A two-helix minibinder against an endolysin

The starting design is a 70-residue minibinder that lays two helices against an endolysin, a phage enzyme that breaks down bacterial cell walls.

Target sequence: MIAAPVARIAVISFLHPKMRPIAERIHQDLLDAHETNRLEFRFEIFETLRLPGRQAEMLAKGTSKAGPWQSAHAVGLAVDFVPYLTADQARVYTPKGGSPLPGWYWPRADHSDWDGLADIAEHYGMKTIAWDRPHVEHPLFDKIQAAGF

Starting design: DEETEEYIERVFRLYKEEIRAQIAAAREAGGGSSSPLAAIAASLAIKAAKFFSRFLKGNRQIEELEEEEQ

Backbone model:
């Protein structure tokens, strides 16, 4: 399947119309929580729509257990939020001898900020996944699939 | 809802475009139009069409249920 590079899409307009405004509200609440010191990290949108080549690549690497048609990302009904470190934060979290560059950061799964993300997402009626902490999913995906069989 | 159906159809077009790009790349790497990866990609286009047809059906059924409750 994967003969050419596959892109990660992080653009909110690639989300399903019913997911878009919810993702915007979750993102704004995450930013507010960071600005008011309720969250240690500033969460940014990491991924929206996921095309089949990228999903297959993630499955092959063990990064995801879902096949191309089993992920809500396939139809824009999931969004991943991940901390993005500033240069100042990178100096704190970069191992000794490393380069403190801004960038995506995955805290341990037990970091309390992931619980903060889950609480915010659940406030808007979204599902989260304990073994995939960034993942926020609209319950409509499961309902549409069940109705379509 | 026309916006949701237009979105799903747009995503299906993106799927087809990616599959065509994978076929083209596989042909260049494998030295011709008979690449095994190209055949696999064509099969995935058929599977994508089936998936999106079912997803559109499910979406219409959910919308019908919501309209009956209004």
């Amino acid at each position: 399947m994967i003969a050419a590079p596959v892109a990660r899409i992080a653009v909110i307009s690639f989300l399903h119309p019913k997911m878009r405004p919810i993702a915007e509200r979750i993102h704004q609440d995450l930013l507010d929580a960071h600005e008011t010191n309720r969250l240690e990290f500033r969460f940014e949108i990491f991924e929206t729509l996921r095309l089949p080549g990228r999903q297959a690549e993630m499955l092959a690497k063990g990064t995801s257990k879902a096949g191309p048609w089993q992920s809500a990302h396939a139809v824009g009904l999931a969004v991943d939020f991940v901390p993005y470190l500033t240069a100042d934060q990178a100096r704190v979290y970069t191992p000794k001898g490393g380069s403190p560059l801004p960038g995506w950061y995955w805290p341990r799964a037990d970091h309390s900020d992931w619980d903060g993300l889950a609480d915010i997402a659940e406030h808007y009626g979204m599902k989260t996944i304990a073994w995939d902490r960034p993942h926020v999913e609209h319950p409509l995906f499961d309902k549409i699939q069940a109705a379509g069989f | 809802d026309e916006e949701t159906e237009e979105y799903i159809e747009r995503v299906f077009r993106l799927y087809k475009e990616e599959i065509r790009a994978q076929i083209a790349a596989a042909r260049e790497a494998g030295g011709g139009s008979s690449s095994p990866l190209a055949a696999i990609a064509a099969s995935l286009a058929i599977k994508a069409a089936k998936f999106f047809s079912r997803f559109l059906k499910g979406n219409r059924q959910i919308e019908e249920l919501e309209e009956e409750e209004q």

The binder's first helix runs from the target's F14 to P17 stretch, past L49 to G53, to the target's N-terminus. The second crosses the target's W69 and V75 and reaches its C-terminal helix around I144. All structures and outcomes here reflect how a predictive model sees the interface, and none was measured in a laboratory.

The first mutant combines Q22->R and L44->Y. In the starting design, Q22 lies against the target's I2 and A4 and hydrogen bonds to the backbone of A3 and A4, while L44 touches the target's M1. The pair scores level with the starting design, which remains the running best. R22 only grazes the target's V6 and G53, and Y44 only brushes A56 and W69. The contacts do not explain why losing those hydrogen bonds costs so little.

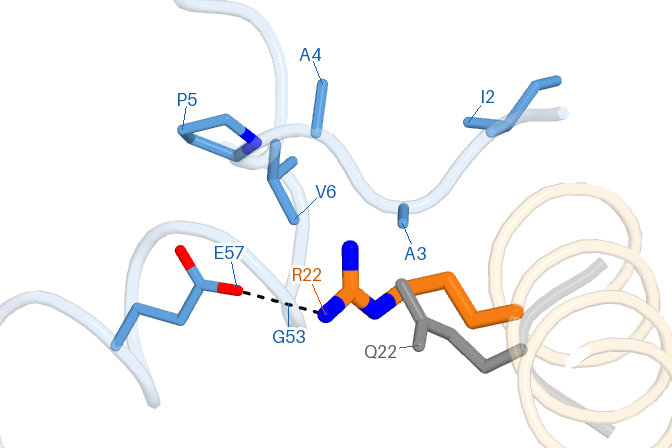
Q22->R near the target's I2, A3, A4, V6 and G53, with the old side chain gray, the new one orange and target residues blue. Throughout, dashed lines are the polar contacts of just the one model drawn; the discussion ignores those that don't recur across predictions.

Next come I8->V and Y15->I. I8 has no lasting contact, whereas Y15 rests against the target's L51, P52, W69 and A74 and hydrogen bonds to the A74 backbone. The mutant is predicted to weaken binding and is set aside. I15 reaches only P52, and the binder's Y7 loses its hydrogen bond to the target's H16. Either edit could be responsible.

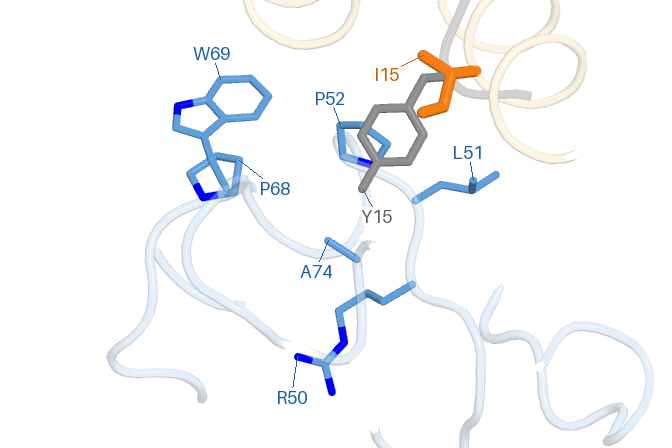
Y15->I beside the target's L51, P52, W69 and A74.

E64->R reverses a charge on the second helix, at a position with no regular target contact. It comes out ahead in the prediction and becomes the running best. R64 also stays clear of the target, so contacts cannot account for the gain. It may help by easing repulsion within the binder's glutamate-rich tail.

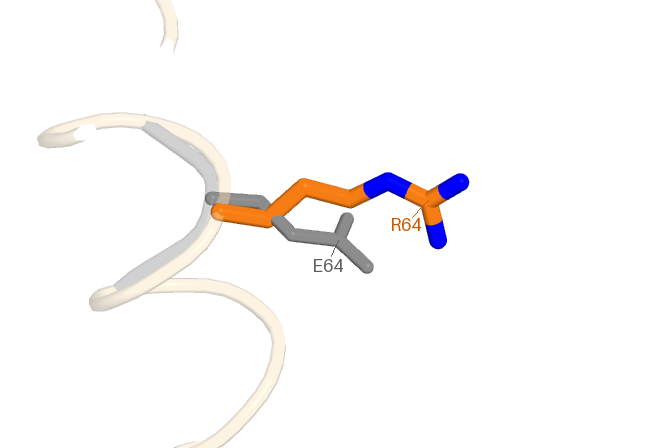
E64->R, with no target residue near enough to be drawn.

F51->K replaces a binder ring that sits against the target's W69 and V75. The mutant scores far below the running best. K51 touches W69 and F149 but not V75, and the binder's F55 loses the target's F141 and Q145. A flexible, charged side chain is probably a poor substitute for a ring on this hydrophobic patch.

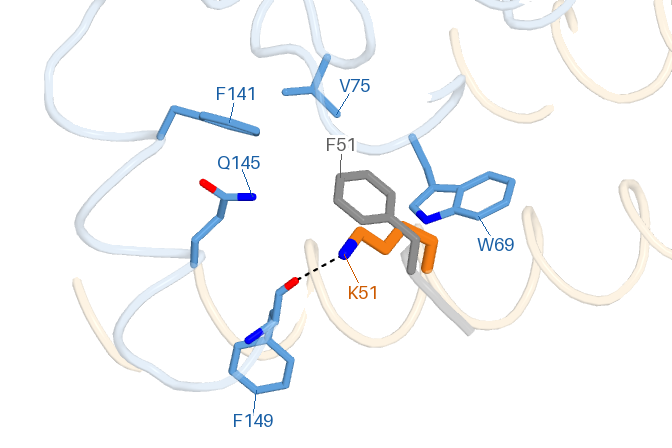
F51->K among the target's W69, V75, F141, Q145 and F149.

Another mutant pairs Y7->H with Q61->R. Y7 nestles among the target's F14, L15, H16, P17 and V75, hydrogen bonding to the backbone of F14 and H16, while Q61 touches the target's A147. Together the edits are predicted to weaken binding. H7 still meets L15 through P17 but trades the original hydrogen bonds for one to the V75 backbone, and R61 adds a bond to the A147 backbone. The shorter histidine is the likelier cause, although it is not tested alone.

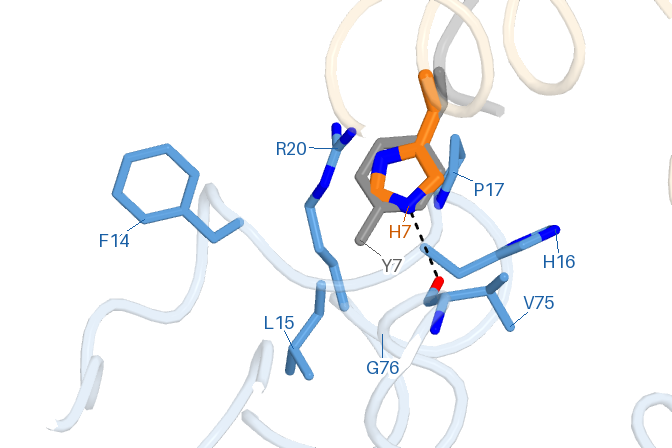
Y7->H beside the target's F14 to P17 stretch and V75.

Y7->H is then combined with F51->K, replacing both the tyrosine bonded to the target's F14 and H16 and the ring against its W69 and V75. This mutant falls far behind in the prediction. The model cannot place it reliably, so its contacts are unknown. Disturbing an aromatic contact on each helix may leave too little to hold the binder in position.

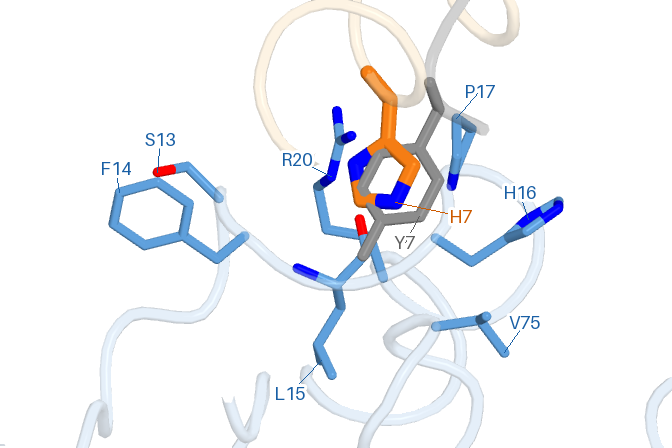
Y7->H near the target's F14, H16, P17 and V75.

Y15->V and A21->D both alter the first helix. In the running best, Y15 touches the target's L51, P52 and A74 and hydrogen bonds to the backbone of R50 and A74, while A21 has no stable contact. The pair is predicted to strengthen binding, and both edits are carried forward. V15 touches only P52, and D21 finds no partner, so the contacts leave the gain unexplained. The tyrosine is evidently dispensable, which cautions against blaming its loss alone for the earlier isoleucine result.

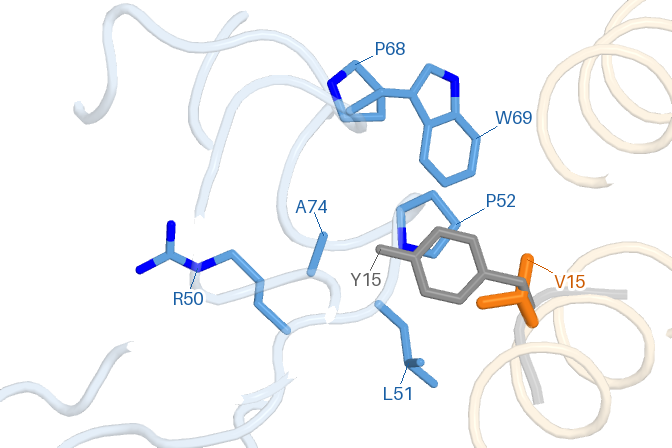
Y15->V near the target's R50, L51, P52 and A74.

L44->K changes a binder residue that now only skims the target's W69. Predicted binding is essentially unchanged, and the running best stands. K44 makes no lasting contact, the binder's F52 gains W69, and Q22 loses its hydrogen bonds to the target's A3 and A4. The leucine was probably contributing little.

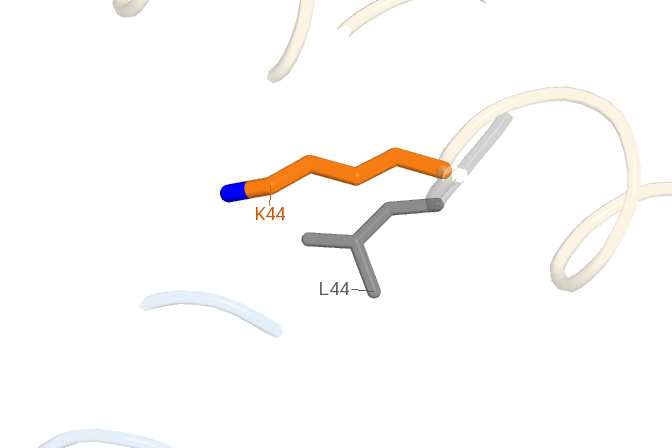
L44->K, with no target residue close enough to appear.

Y7->L puts an aliphatic side chain in place of the tyrosine that lies along the target's F14 to P17 stretch and bonds to its backbone. The edit is predicted to weaken binding sharply, and the model finds no dependable placement for the binder. Since this edit stands alone, it suggests that hydrophobicity is not enough here. The site seems to need tyrosine's reach, flat ring and capacity for hydrogen bonding.

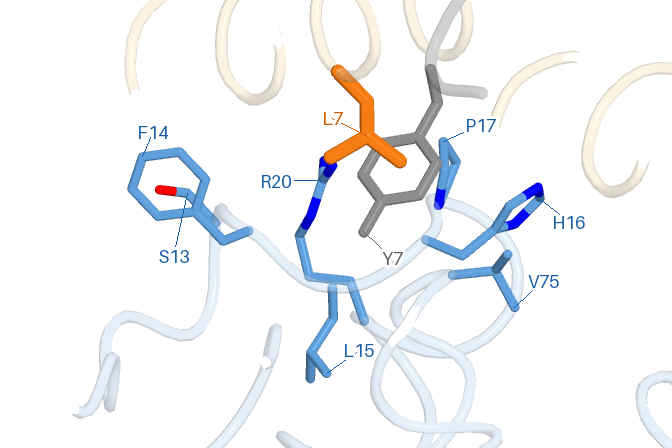
Y7->L by the target's F14, L15, H16, P17 and V75.

The next mutant carries L37->Y and F51->L. L37 touches the target's M1, and F51 lies against its W69 and V75. The result scores below the running best. The binder shifts, Y37 makes no steady contact, and L51 meets the target's I2, P52 and W69 but not V75. As with lysine, replacing the ring may loosen the hold on V75, though the edit at 37 could share the blame.

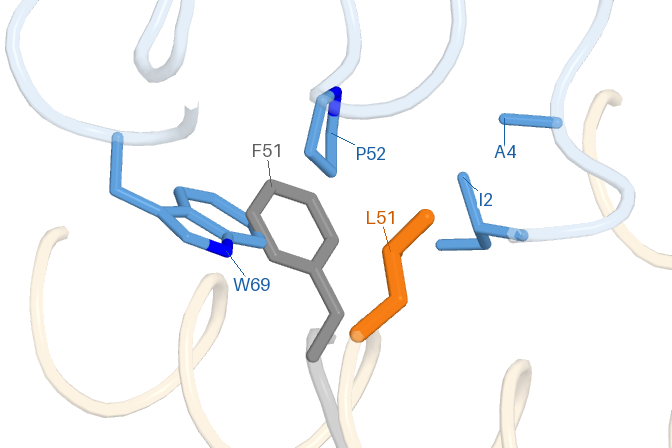
F51->L near the target's I2, A4, P52 and W69, with the old binder laid onto the new pose.

L14->S and Q61->F are made together. The binder's L14 rests against the target's F14, and Q61 against its A147. In the prediction this pair comes out far behind, with no trustworthy arrangement of the complex. Serine is small, polar and less inclined to form a helix, so it plausibly leaves F14 uncovered, but the effect of the new phenylalanine cannot be separated from this.

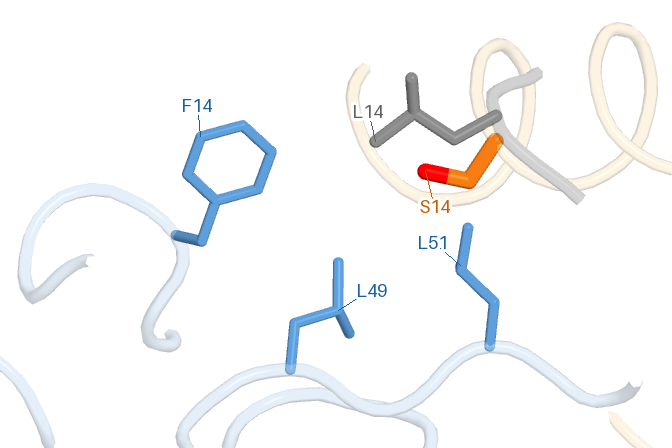
L14->S near the target's F14, L49 and L51, with the mutant laid onto the earlier design's pose.

D1->E and L44->Y change two residues at the margins of the interface, D1 just brushing the target's K18 and L44 its W69. The mutant scores above the running best and takes its place. E1 only grazes the target's P17 and R20, but Y44 now lies against M1, P52, A56 and P68, and the binder's Q22 also picks up M1. The broad ring probably fills space that leucine left open. The credit is uncertain, however, because the edits came together and Y44 made only glancing contacts when paired with R22.

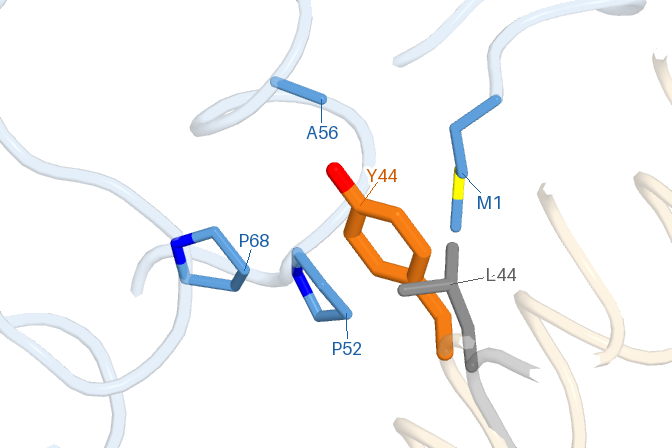
L44->Y among the target's M1, P52, A56 and P68.

Q22->D and A25->Y both face the target's N-terminus. Q22 touches M1, I2 and A4 and hydrogen bonds to the backbone of A3 and A4, while A25 touches A3. A large loss of binding is predicted. D22 and Y25 each contact only A3, and the hydrogen bonds are gone. Other mutants lost those bonds without penalty, so aspartate's negative charge or tyrosine's bulk may matter more.

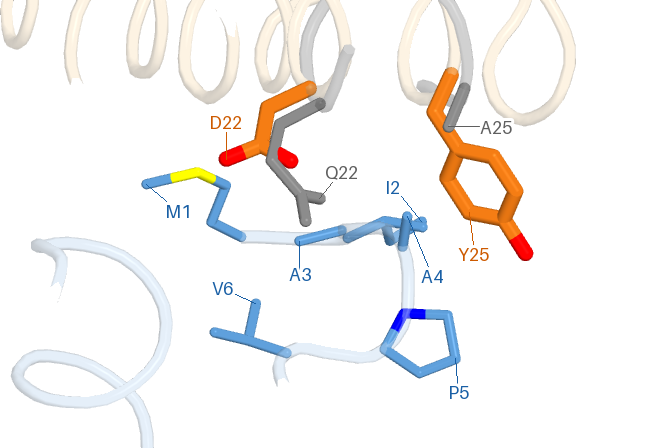
Q22->D and A25->Y beside the target's M1 to V6 segment.

Q22->D is next paired with F52->L, changing the same glutamine at the target's N-terminus and a ring that now meets the target's W69 and V75. This mutant scores well below the running best. The binder shifts, D22 merely skims A3 through P5, and L52 has no steady contact. Two large drops with D22 cast suspicion on aspartate, although losing the ring could also be costly.

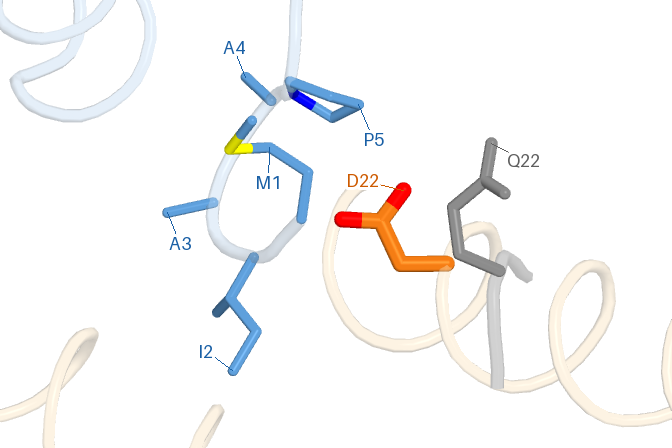
Q22->D by the target's M1 to P5 segment, with the old binder laid onto the new pose.

K47->R and G58->I lie on the second helix, where K47 grazes the target's W69 and G58 lightly touches its I144, A147 and G148. The pair is predicted to weaken binding greatly. R47 hydrogen bonds to the target's M1 backbone, and I58 meets W69, V75, I144 and F149, but the binder moves, and its T4 and Y7 lose contacts. Isoleucine may be too bulky where glycine allowed a close approach, so new contacts can come at the expense of the overall fit.

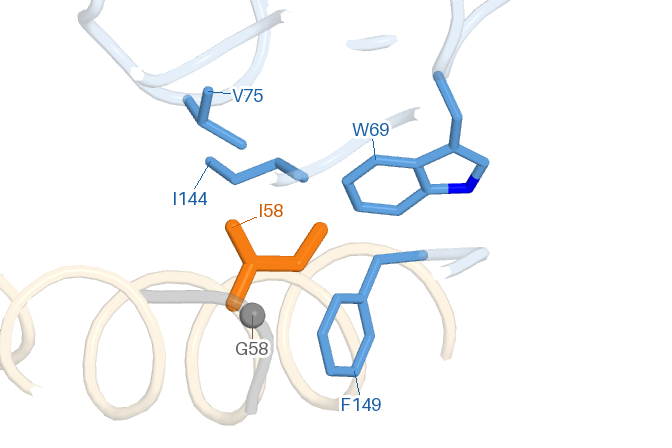
G58->I among the target's W69, V75, I144 and F149, with the old binder laid onto the new pose.

V11->E and Q22->S alter the valine against the target's L49 and the glutamine bonded to its A3 and A4 backbone. The prediction puts this mutant far behind and gives it no reliable position on the target. Burying a carboxylate against leucine would be unfavorable and is a likely cause, though the shorter serine may contribute.

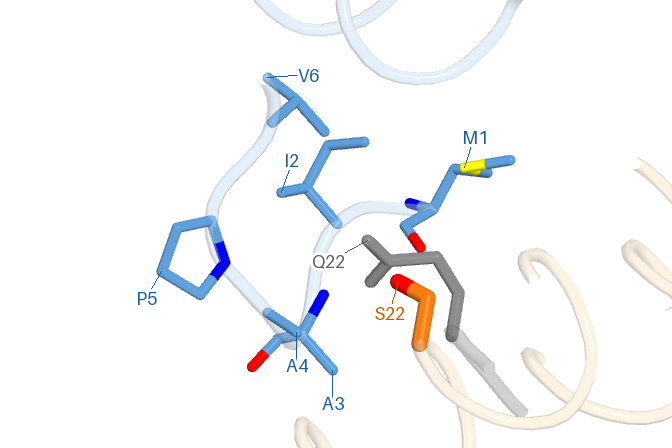
Q22->S near the target's M1 to V6 segment, with the mutant laid onto the earlier design's pose.

E2->D and I62->L are conservative edits near opposite ends of the binder. E2 forms a salt bridge with the target's R20, and I62 sits against its K143, I144 and A147. The mutant scores far below the running best. D2 loses the salt bridge, and L62 makes only glancing contact with L140, K143, I144 and A147. Side-chain length and branching seem to matter even when the chemistry is preserved, though neither edit is isolated.

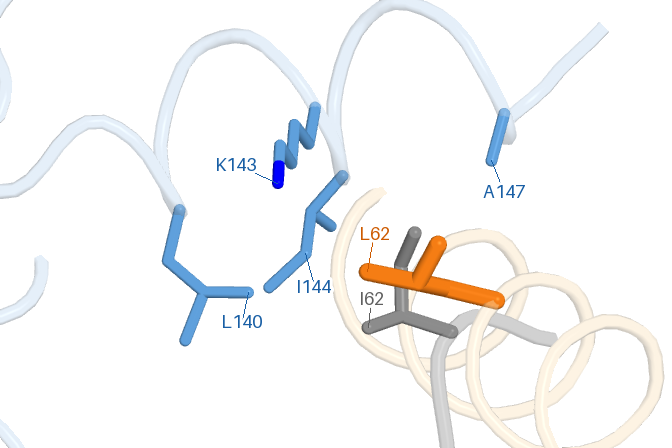
I62->L against the target's L140, K143, I144 and A147.

The best design overall carries D1->E, Y15->V, A21->D, L44->Y and E64->R. It scores far above the starting design, and its interface is predicted with confidence.

Final design: EEETEEYIERVFRLVKEEIRDQIAAAREAGGGSSSPLAAIAASYAIKAAKFFSRFLKGNRQIERLEEEEQ

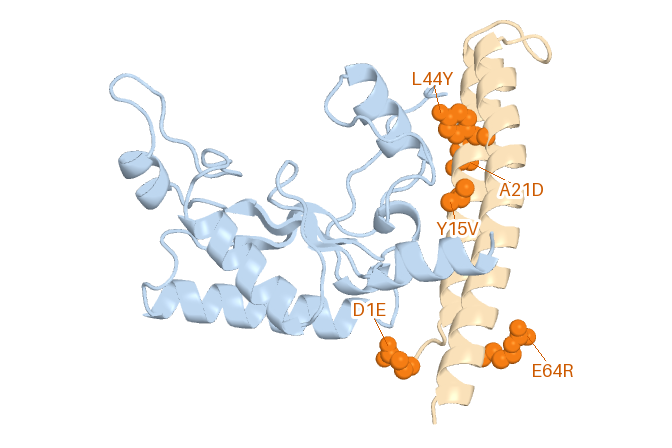
The final complex, with the target pale blue, the binder pale orange and side chains that differ from the start as orange spheres.

On this target, the predictions most clearly favor a tyrosine at binder position 7, bonded to the backbone of the target's F14 and H16, and a phenylalanine at 51 against the target's W69 and V75. The binder's F52 and F55 extend that aromatic cover, with F55 reaching the target's C-terminal helix.

Evidence from paired edits is less certain. It favors hydrophobic side chains at binder positions 11 and 14, facing the target's L49 and F14, and glutamine at 22 with tyrosine at 44 around the target's N-terminus. It also supports keeping glycine at 58, isoleucine at 62 beside the target's I144, and a glutamate at 2 long enough to reach the target's R20. Valine suffices at 15, and arginine is preferred at 64 despite making no contact.

The predictions argue against charged or small polar side chains on the hydrophobic patches, leucine in place of the central rings, aspartate at 22, and added bulk where the second helix approaches the target closely.